# Side-chain replacements in a nanobody against dephospho-CoA kinase

The surface this nanobody covered on dephospho-CoA kinase from Bdellovibrionota comprised two largely helical patches and nearby loops. One patch offered aromatic rings among charged side chains, and the other mixed aliphatic groups with amides.

Target sequence: MKLKNKFNRVEPERRLYKLDIPVIGLTGGIATGKSTVSKILKDKGLAIVDADKLVKEIYALPGTLAFIGREFPDVMQDGVIQFQLLRQKVFSDKTVKATIENLIYQQLPQTFQKAFEKLDRPKLLVYDVPLLFEKNLQDYCDVNVLVYAPRKIQRARLITRDGHVESMADNILDQQMDIEDKKLKAEFIIDNSGTEAELSEEINQFLRQVTE

Starting nanobody: EVQLVESGGGLVQPGGSLRLSCAASGVTFSNAAMGWFRQAPGKGREFVATHPSTKYVDRTNYADSVKGRFTISRDNAGNSVYLQMNSLRAEDTAVYYCLFFRLDFFSPDEPVDYWGQGTQVTVSS

This is the structural model for those sequences.
Amino acid sequence: MKLKNKFNRVEPERRLYKLDIPVIGLTGGIATGKSTVSKILKDKGLAIVDADKLVKEIYALPGTLAFIGREFPDVMQDGVIQFQLLRQKVFSDKTVKATIENLIYQQLPQTFQKAFEKLDRPKLLVYDVPLLFEKNLQDYCDVNVLVYAPRKIQRARLITRDGHVESMADNILDQQMDIEDKKLKAEFIIDNSGTEAELSEEINQFLRQVTE
Amino acid sequence: EVQLVESGGGLVQPGGSLRLSCAASGVTFSNAAMGWFRQAPGKGREFVATHPSTKYVDRTNYADSVKGRFTISRDNAGNSVYLQMNSLRAEDTAVYYCLFFRLDFFSPDEPVDYWGQGTQVTVSS
């Protein structure tokens, strides 16, 4: 499956991970169903790399364990990172946050390359990344697409998953960029506010628009 | 390990006041949605109050039954959230639970909830 030439707009030196193939940036919001769309795209034969999985892989690297063990020994127990302690350090100290972010960003190209090599020589990559717009990654992708649901639907889905959150749902949603602000930034929309069949058609329409 | 520890509960007469505290360890409150819930005997948990992240202060909200009597506040530096309860009534008798939701740093689209163990408030003459 190939991206249409008119969307192949980013030169490799400016493209995400300097890839010589085009990239679709796939993002969403809280409870918009991005993971469902990602699974459907994978089942349709699209090559996908998940940014959250790359980060998890980086924390498993021996070099990462050694670095964190040297710089932050108080978050280690028996050679294992205590992620609750690390999260607390990151959230309470901007210097630690910057150090950890720098470590992650330095390891991302190699970690991405290993994940990419497991793919069967794709001509198009979907990069599944929750914070595409929050991290300003949209300019490094040839196409960006938002898995969208209006805030009312995001709210209803949160409440269905955990009824205790009904009166807190807006405060939970506010922890991320508002979905309508993301919609204004997105080039393409996959609307997941309806049925499974409607979502399947939204995905098919998106792919017909951008792929050959 | 994330722990939320409520304190400040007790026995109080109708019309009295109590101040509940919730201290967190193993996590920071920055950018977290915070709240108080309560559970009276034989009933489900009910919403009491929520305090937004520092970005959206105007989303502080209260259950209708406590508006004007209860005030939620937070101290991000001290990693604590408070519930000031005034003009207490017998129907306020419940176990009060502190709760927060935070977006996970590693999976930002998946909020994670944490509950305290609860503190008993009893309003009786």

Numbering runs sequentially along each chain, without an antibody scheme. At the start, CDR3 spanned both patches, from target Tyr59, Arg87 and Phe91 to Ile172 and Gln175, while CDR2 met target Asn171 and Asp174. All structures and outcomes were computed rather than measured, with each change judged by how a predictive model scored the interface. Each mutant was compared with the reference, the best design up to that point.

## Ala33→Gln and Pro111→Val

Ala33 in CDR1 lay against target Asn171 and Ile172, and Pro111 in CDR3 against target Ile30 and Ile172. The modelled interface deteriorated, and the mutant could not be placed reliably. Glutamine may have crowded a site suited to a methyl group, or losing proline may have loosened the loop.

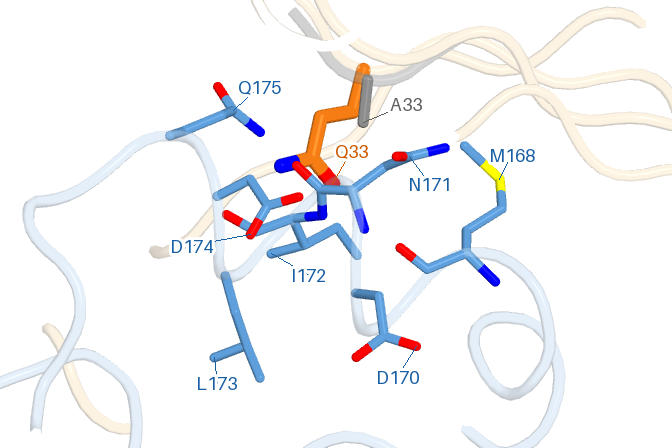
Ala33→Gln overlaid on the reference pose near target Asn171 and Ile172, with the old side chain gray, the new one orange and target residues blue. The close-ups each come from a single predicted structure, whose polar contacts are dashed; the discussion ignores those that don't recur across predictions.

## Phe106→Trp and Asp109→Asn

In CDR3, Phe106 rested on target Tyr59, Phe83 and Arg87, while Asp109 formed a salt bridge with target Lys34, touched Pro130 and hydrogen-bonded to Gln176. Predicted affinity increased, and this mutant became the reference.

Trp106 kept the old contacts, reached target Leu86 and hydrogen-bonded to Tyr59, which a phenyl ring cannot readily do. Asn109 gave up the salt bridge but retained the bond to target Gln176 and settled against Gly29 and Ile30. Either the larger ring or the neutral amide could have supplied the gain.

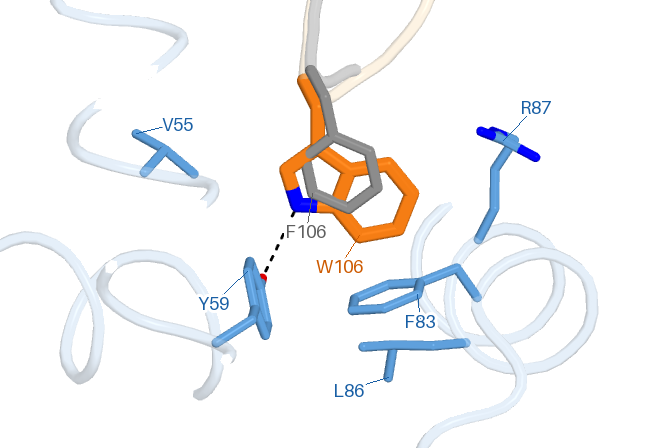
Phe106→Trp among target Tyr59, Phe83, Leu86 and Arg87.

## Thr50→Leu and Pro108→Thr

Thr50 in CDR2 hydrogen-bonded to target Asn171. Pro108 in CDR3 sat on target Pro130 and Leu131, its backbone bonded to Gln176. A large predicted loss followed, with no dependable binding geometry. Leucine lacks the bonding hydroxyl and threonine lacks proline's rigid ring, so both were plausible causes.

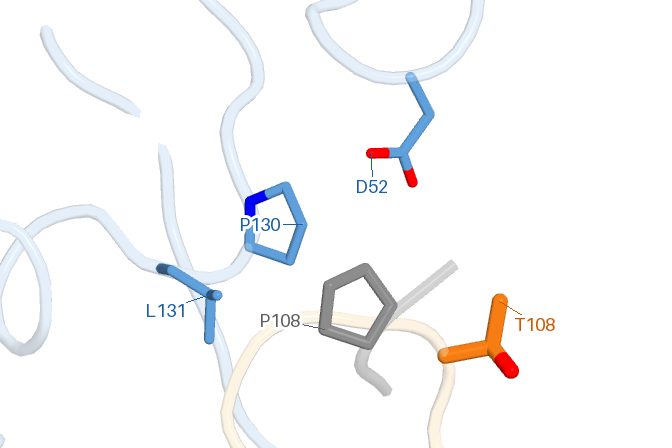
Pro108→Thr overlaid on the reference pose beside target Asp52, Pro130 and Leu131.

## Pro52→Thr and Phe101→Leu

Pro52 in CDR2 only grazed target Asn171, whereas Phe101 in CDR3 covered target Val165, Met168 and Ile172 and made a backbone hydrogen bond to Gln175. The modelled interface improved greatly, and both replacements were carried forward.

Thr52 now hydrogen-bonded to target Asn171, and Leu101 lay against Asn171 and Ile172 with its backbone bond intact. Nearby, binder Thr54 gained a bond to the backbone of target Asp174, although binder His51 lost one to Asn171. The new hydroxyl and the smaller hydrophobe may together have seated CDR2 more snugly on this helix.

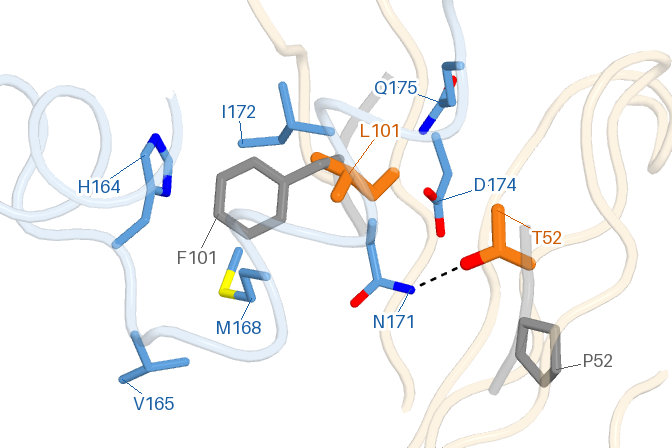
Phe101→Leu and Pro52→Thr with target Met168, Asn171, Ile172 and Gln175.

## Ser30→Asp and Trp106→Phe

Ser30 in CDR1 just brushed target Lys94, and Trp106 occupied the site around target Tyr59. The score was essentially unchanged, so the reference stood. Asp30 remained marginal, while Phe106 touched the same four residues as tryptophan without the hydrogen bond. This suggested that aromatic packing mattered more here than the bond did.

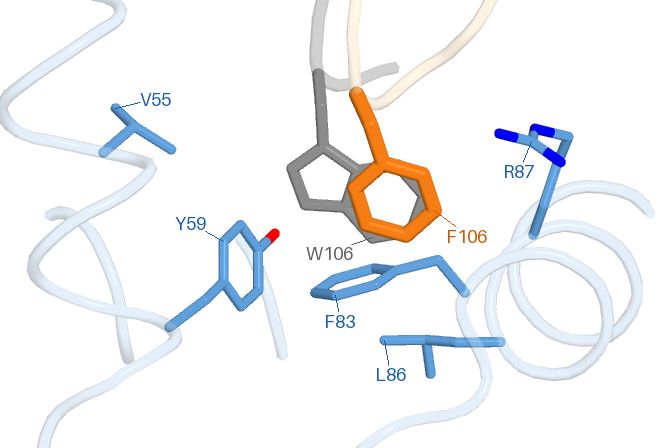
Trp106→Phe among target Tyr59, Phe83, Leu86 and Arg87.

## Tyr56→Lys and Asn109→Leu

Tyr56 in CDR2 lay across target Gln175, Gln176 and Met177, and binder Asn109 touched Ile30 and hydrogen-bonded to Gln176. The mutant was far inferior by the score, and its placement was uncertain. Removing both a broad ring and a bonding amide probably weakened the hold around target Gln176.

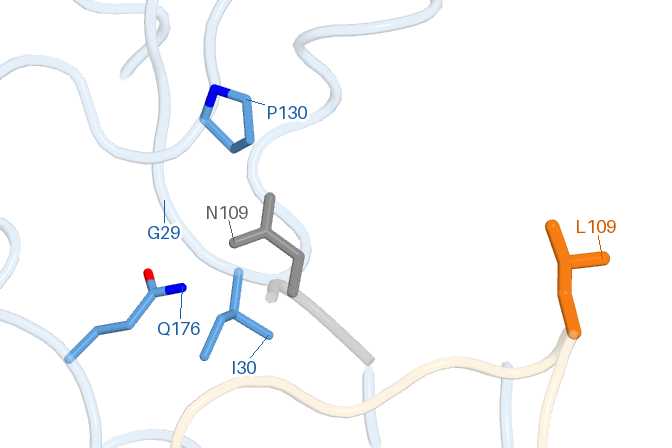
Asn109→Leu overlaid on the reference pose near target Gly29, Ile30, Pro130 and Gln176.

## Tyr56→Phe and Phe105→Met

Binder Tyr56 covered target Gln175 through Met177, while Phe105 in CDR3 by now sat among target Val90, Lys97, Ile100, Glu101 and Ile104. Predicted affinity decreased.

Phe56 preserved the tyrosine's contacts and added target Glu134, but Met105 reached only Val90 and Ile100. Thinner packing from the flexible methionine seemed the likelier cause, though the missing tyrosine hydroxyl could have contributed.

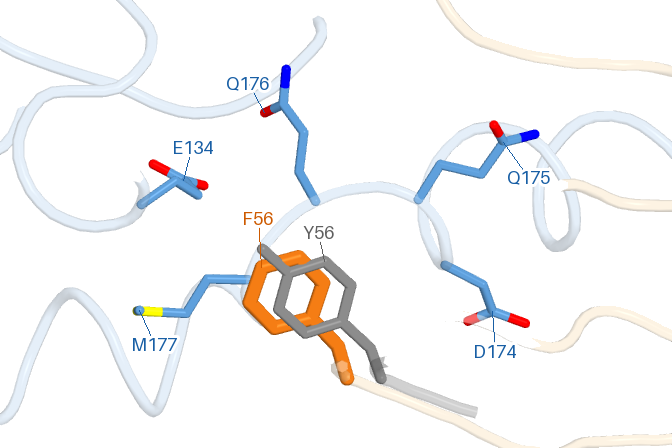
Tyr56→Phe beside target Glu134, Gln175, Gln176 and Met177.

## Tyr56→Gly and Leu101→Glu

The binder's Tyr56 ring rested on target Gln175 through Met177, and its Leu101 on Asn171 and Ile172. The modelled interface deteriorated sharply, leaving no trustworthy complex to inspect. Glycine removed the ring altogether, and glutamate presumably paid a desolvation cost beside the nonpolar target Ile172.

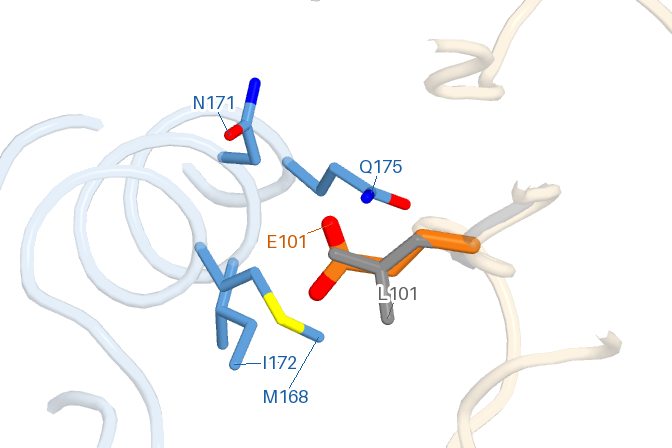
Leu101→Glu overlaid on the reference pose near target Met168, Asn171, Ile172 and Gln175.

## Arg59→His and Leu101→Tyr

Arg59 in CDR2 formed a salt bridge with target Asp174, close to the like charge of target Arg151, and binder Leu101 adjoined Asn171 and Ile172. The predicted loss was large, and no convincing arrangement emerged. Shorter, mostly neutral histidine would struggle to keep the bridge, while tyrosine may have been too bulky or polar for the leucine's site.

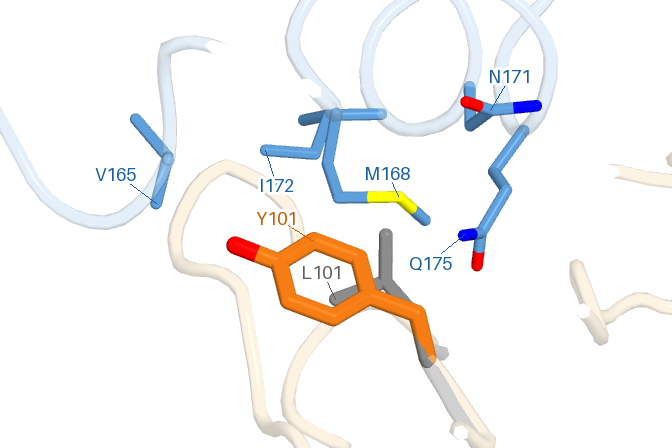
Leu101→Tyr with target Val165, Met168, Asn171 and Ile172.

## Thr52→Ile and Leu103→Ile

Binder Thr52 hydrogen-bonded to target Asn171. Leu103 in CDR3 fitted among target Ile30, Gln175 and Gln176, its backbone bonded to Gln175. Predicted affinity decreased steeply.

Ile52 touched target Asp174 and Gln175 but could not replace the hydrogen bond. Ile103 kept its backbone bond, yet exchanged target Ile30 and Gln176 for Ile172. The lost hydroxyl and the altered branching may both have mattered.

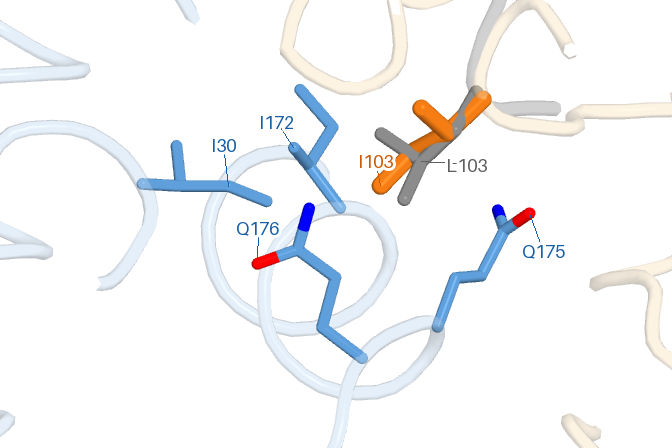
Leu103→Ile among target Ile30, Ile172, Gln175 and Gln176.

## Leu103→Met and Tyr114→Ile

Within CDR3, Leu103 linked target Ile30 with Gln175 and Gln176, and Tyr114 leaned on target Phe91. This pair proved inferior by the score.

Met103 shifted to target Ile172, losing Ile30, Gln176 and the backbone bond to Gln175, and Ile114 found no stable partner. Binder Thr28 also lost its bonds to the target Phe91 backbone, so the fit appeared to loosen on both patches.

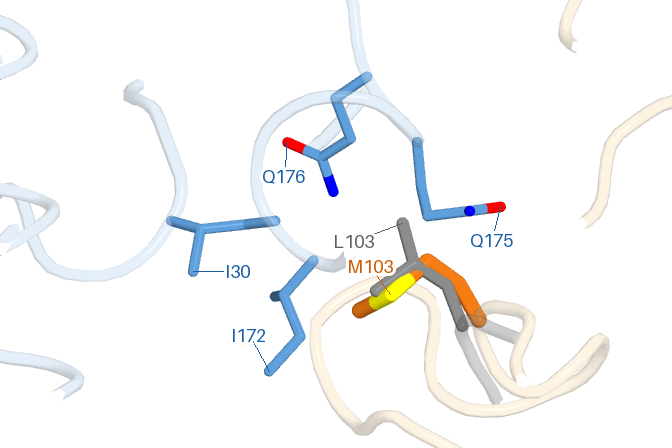
Leu103→Met with target Ile30, Ile172, Gln175 and Gln176.

## Ala32→Lys and Phe105→Tyr

Ala32 in CDR1 scarcely reached target Gln175, while binder Phe105 filled the site containing Val90, Ile100 and Ile104. The modelled interface deteriorated markedly.

Lys32 stayed peripheral. Tyr105 gained a hydrogen bond to target Glu101 but left both isoleucines, suggesting that the polar contact was poor compensation for hydrophobic packing. A cost from the lysine could not be excluded.

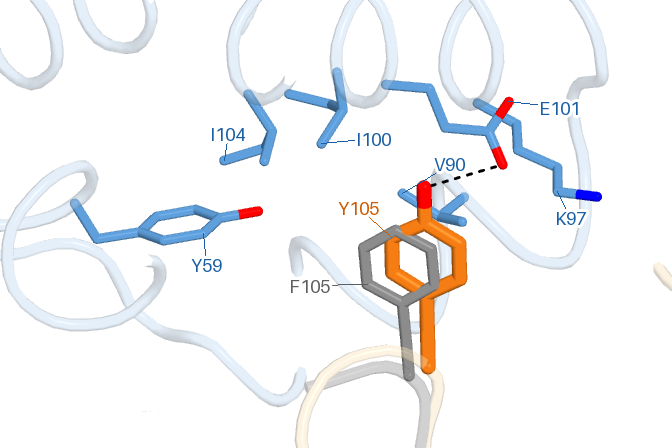
Phe105→Tyr among target Val90, Lys97, Ile100, Glu101 and Ile104.

## Val57→Ile and Arg102→Tyr

Val57 in CDR2 contacted target Asp174, and Arg102 in CDR3 lay on target Phe91. The result was a large predicted loss. Both new side chains kept those partners, so their own contacts did not explain it. Binder Leu101 lost its backbone bond to target Gln175 and binder Leu103 left Ile30, which may have reflected a shift in CDR3.

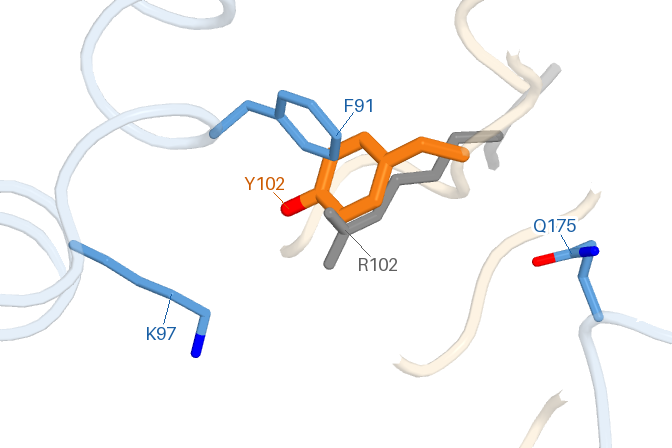
Arg102→Tyr near target Phe91, Lys97 and Gln175.

## Ser30→Leu and Leu101→Ile

Binder Ser30 lay at the fringe near target Lys94, and binder Leu101 against Asn171 and Ile172. Predicted affinity decreased with this pair. Leu30 made no lasting contact, while Ile101 kept the backbone bond but traded target Asn171 for Met168. Branching nearer the backbone may have fitted less well, though binder Thr28 also lost a bond to target Phe91.

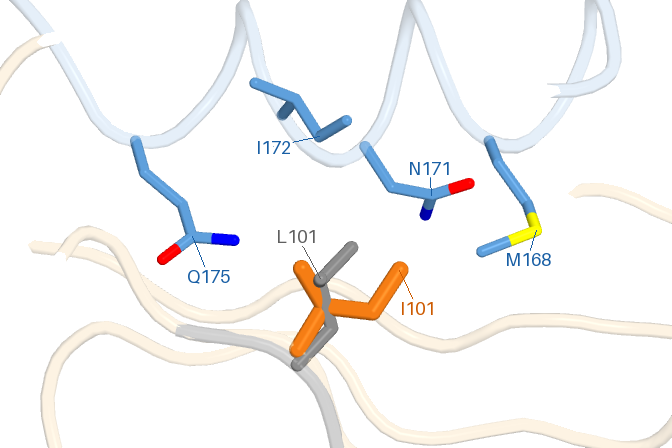
Leu101→Ile beside target Met168, Asn171, Ile172 and Gln175.

## Leu103→Phe and Pro108→Val

Binder Leu103 and Pro108 made backbone bonds to target Gln175 and Gln176, with the leucine also against Ile30 and the proline against Pro130 and Leu131. By the score this mutant was far inferior, and its position on the target was unresolved. An oversized ring, a less constrained loop, or both may have disturbed those bonds.

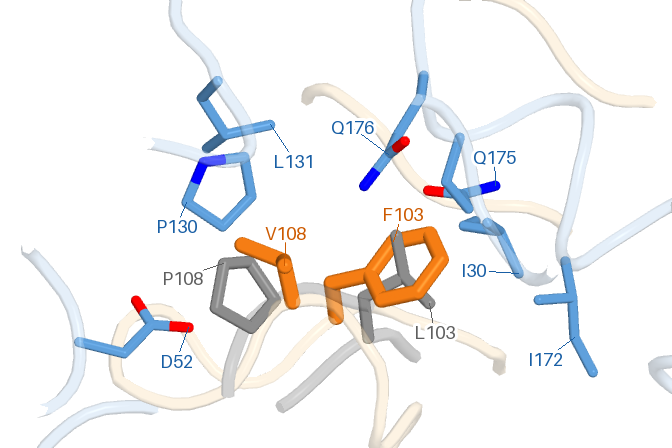
Leu103→Phe and Pro108→Val with target Ile30, Pro130, Leu131, Gln175 and Gln176.

## The resulting design and the target's preferences

The best design carried Pro52→Thr, Phe101→Leu, Phe106→Trp and Asp109→Asn. It was far superior to the start by the score, although its interface was predicted with only moderate confidence.

Final nanobody: EVQLVESGGGLVQPGGSLRLSCAASGVTFSNAAMGWFRQAPGKGREFVATHTSTKYVDRTNYADSVKGRFTISRDNAGNSVYLQMNSLRAEDTAVYYCLFLRLDFWSPNEPVDYWGQGTQVTVSS

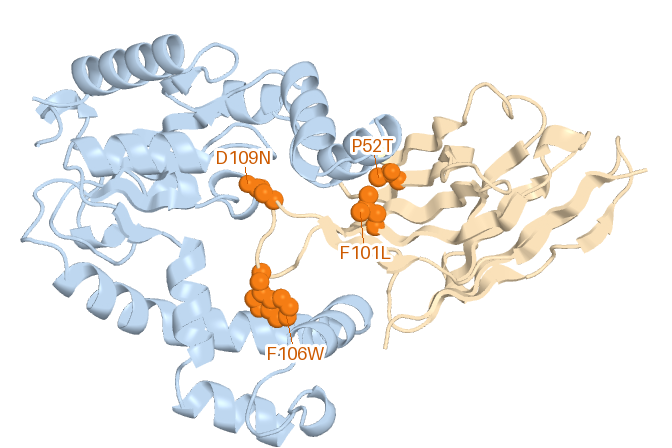
The final complex, with the target pale blue, the nanobody pale orange and side chains that differ from the start as orange spheres.

Because replacements came in pairs, preferences at single positions remained inferences. Along target Asn171 to Met177, the predictions favored hydroxyls at binder positions 50 and 52 to bond with Asn171, an aromatic ring at 56, and arginine at 59 opposite Asp174. In CDR3 they favored leucines at 101 and 103, proline at 108 and a small polar residue at 109, all hydrogen-bonded to target Gln175 or Gln176.

On the other patch, they favored binder Phe105 against target Ile100 and Ile104, either tryptophan or phenylalanine at 106, and binder Arg102 and Tyr114 beside target Phe91. They argued against charge or extra bulk at 101, reshaping either leucine, removing the CDR3 prolines, and giving up hydrophobic packing at 105 for a hydrogen bond.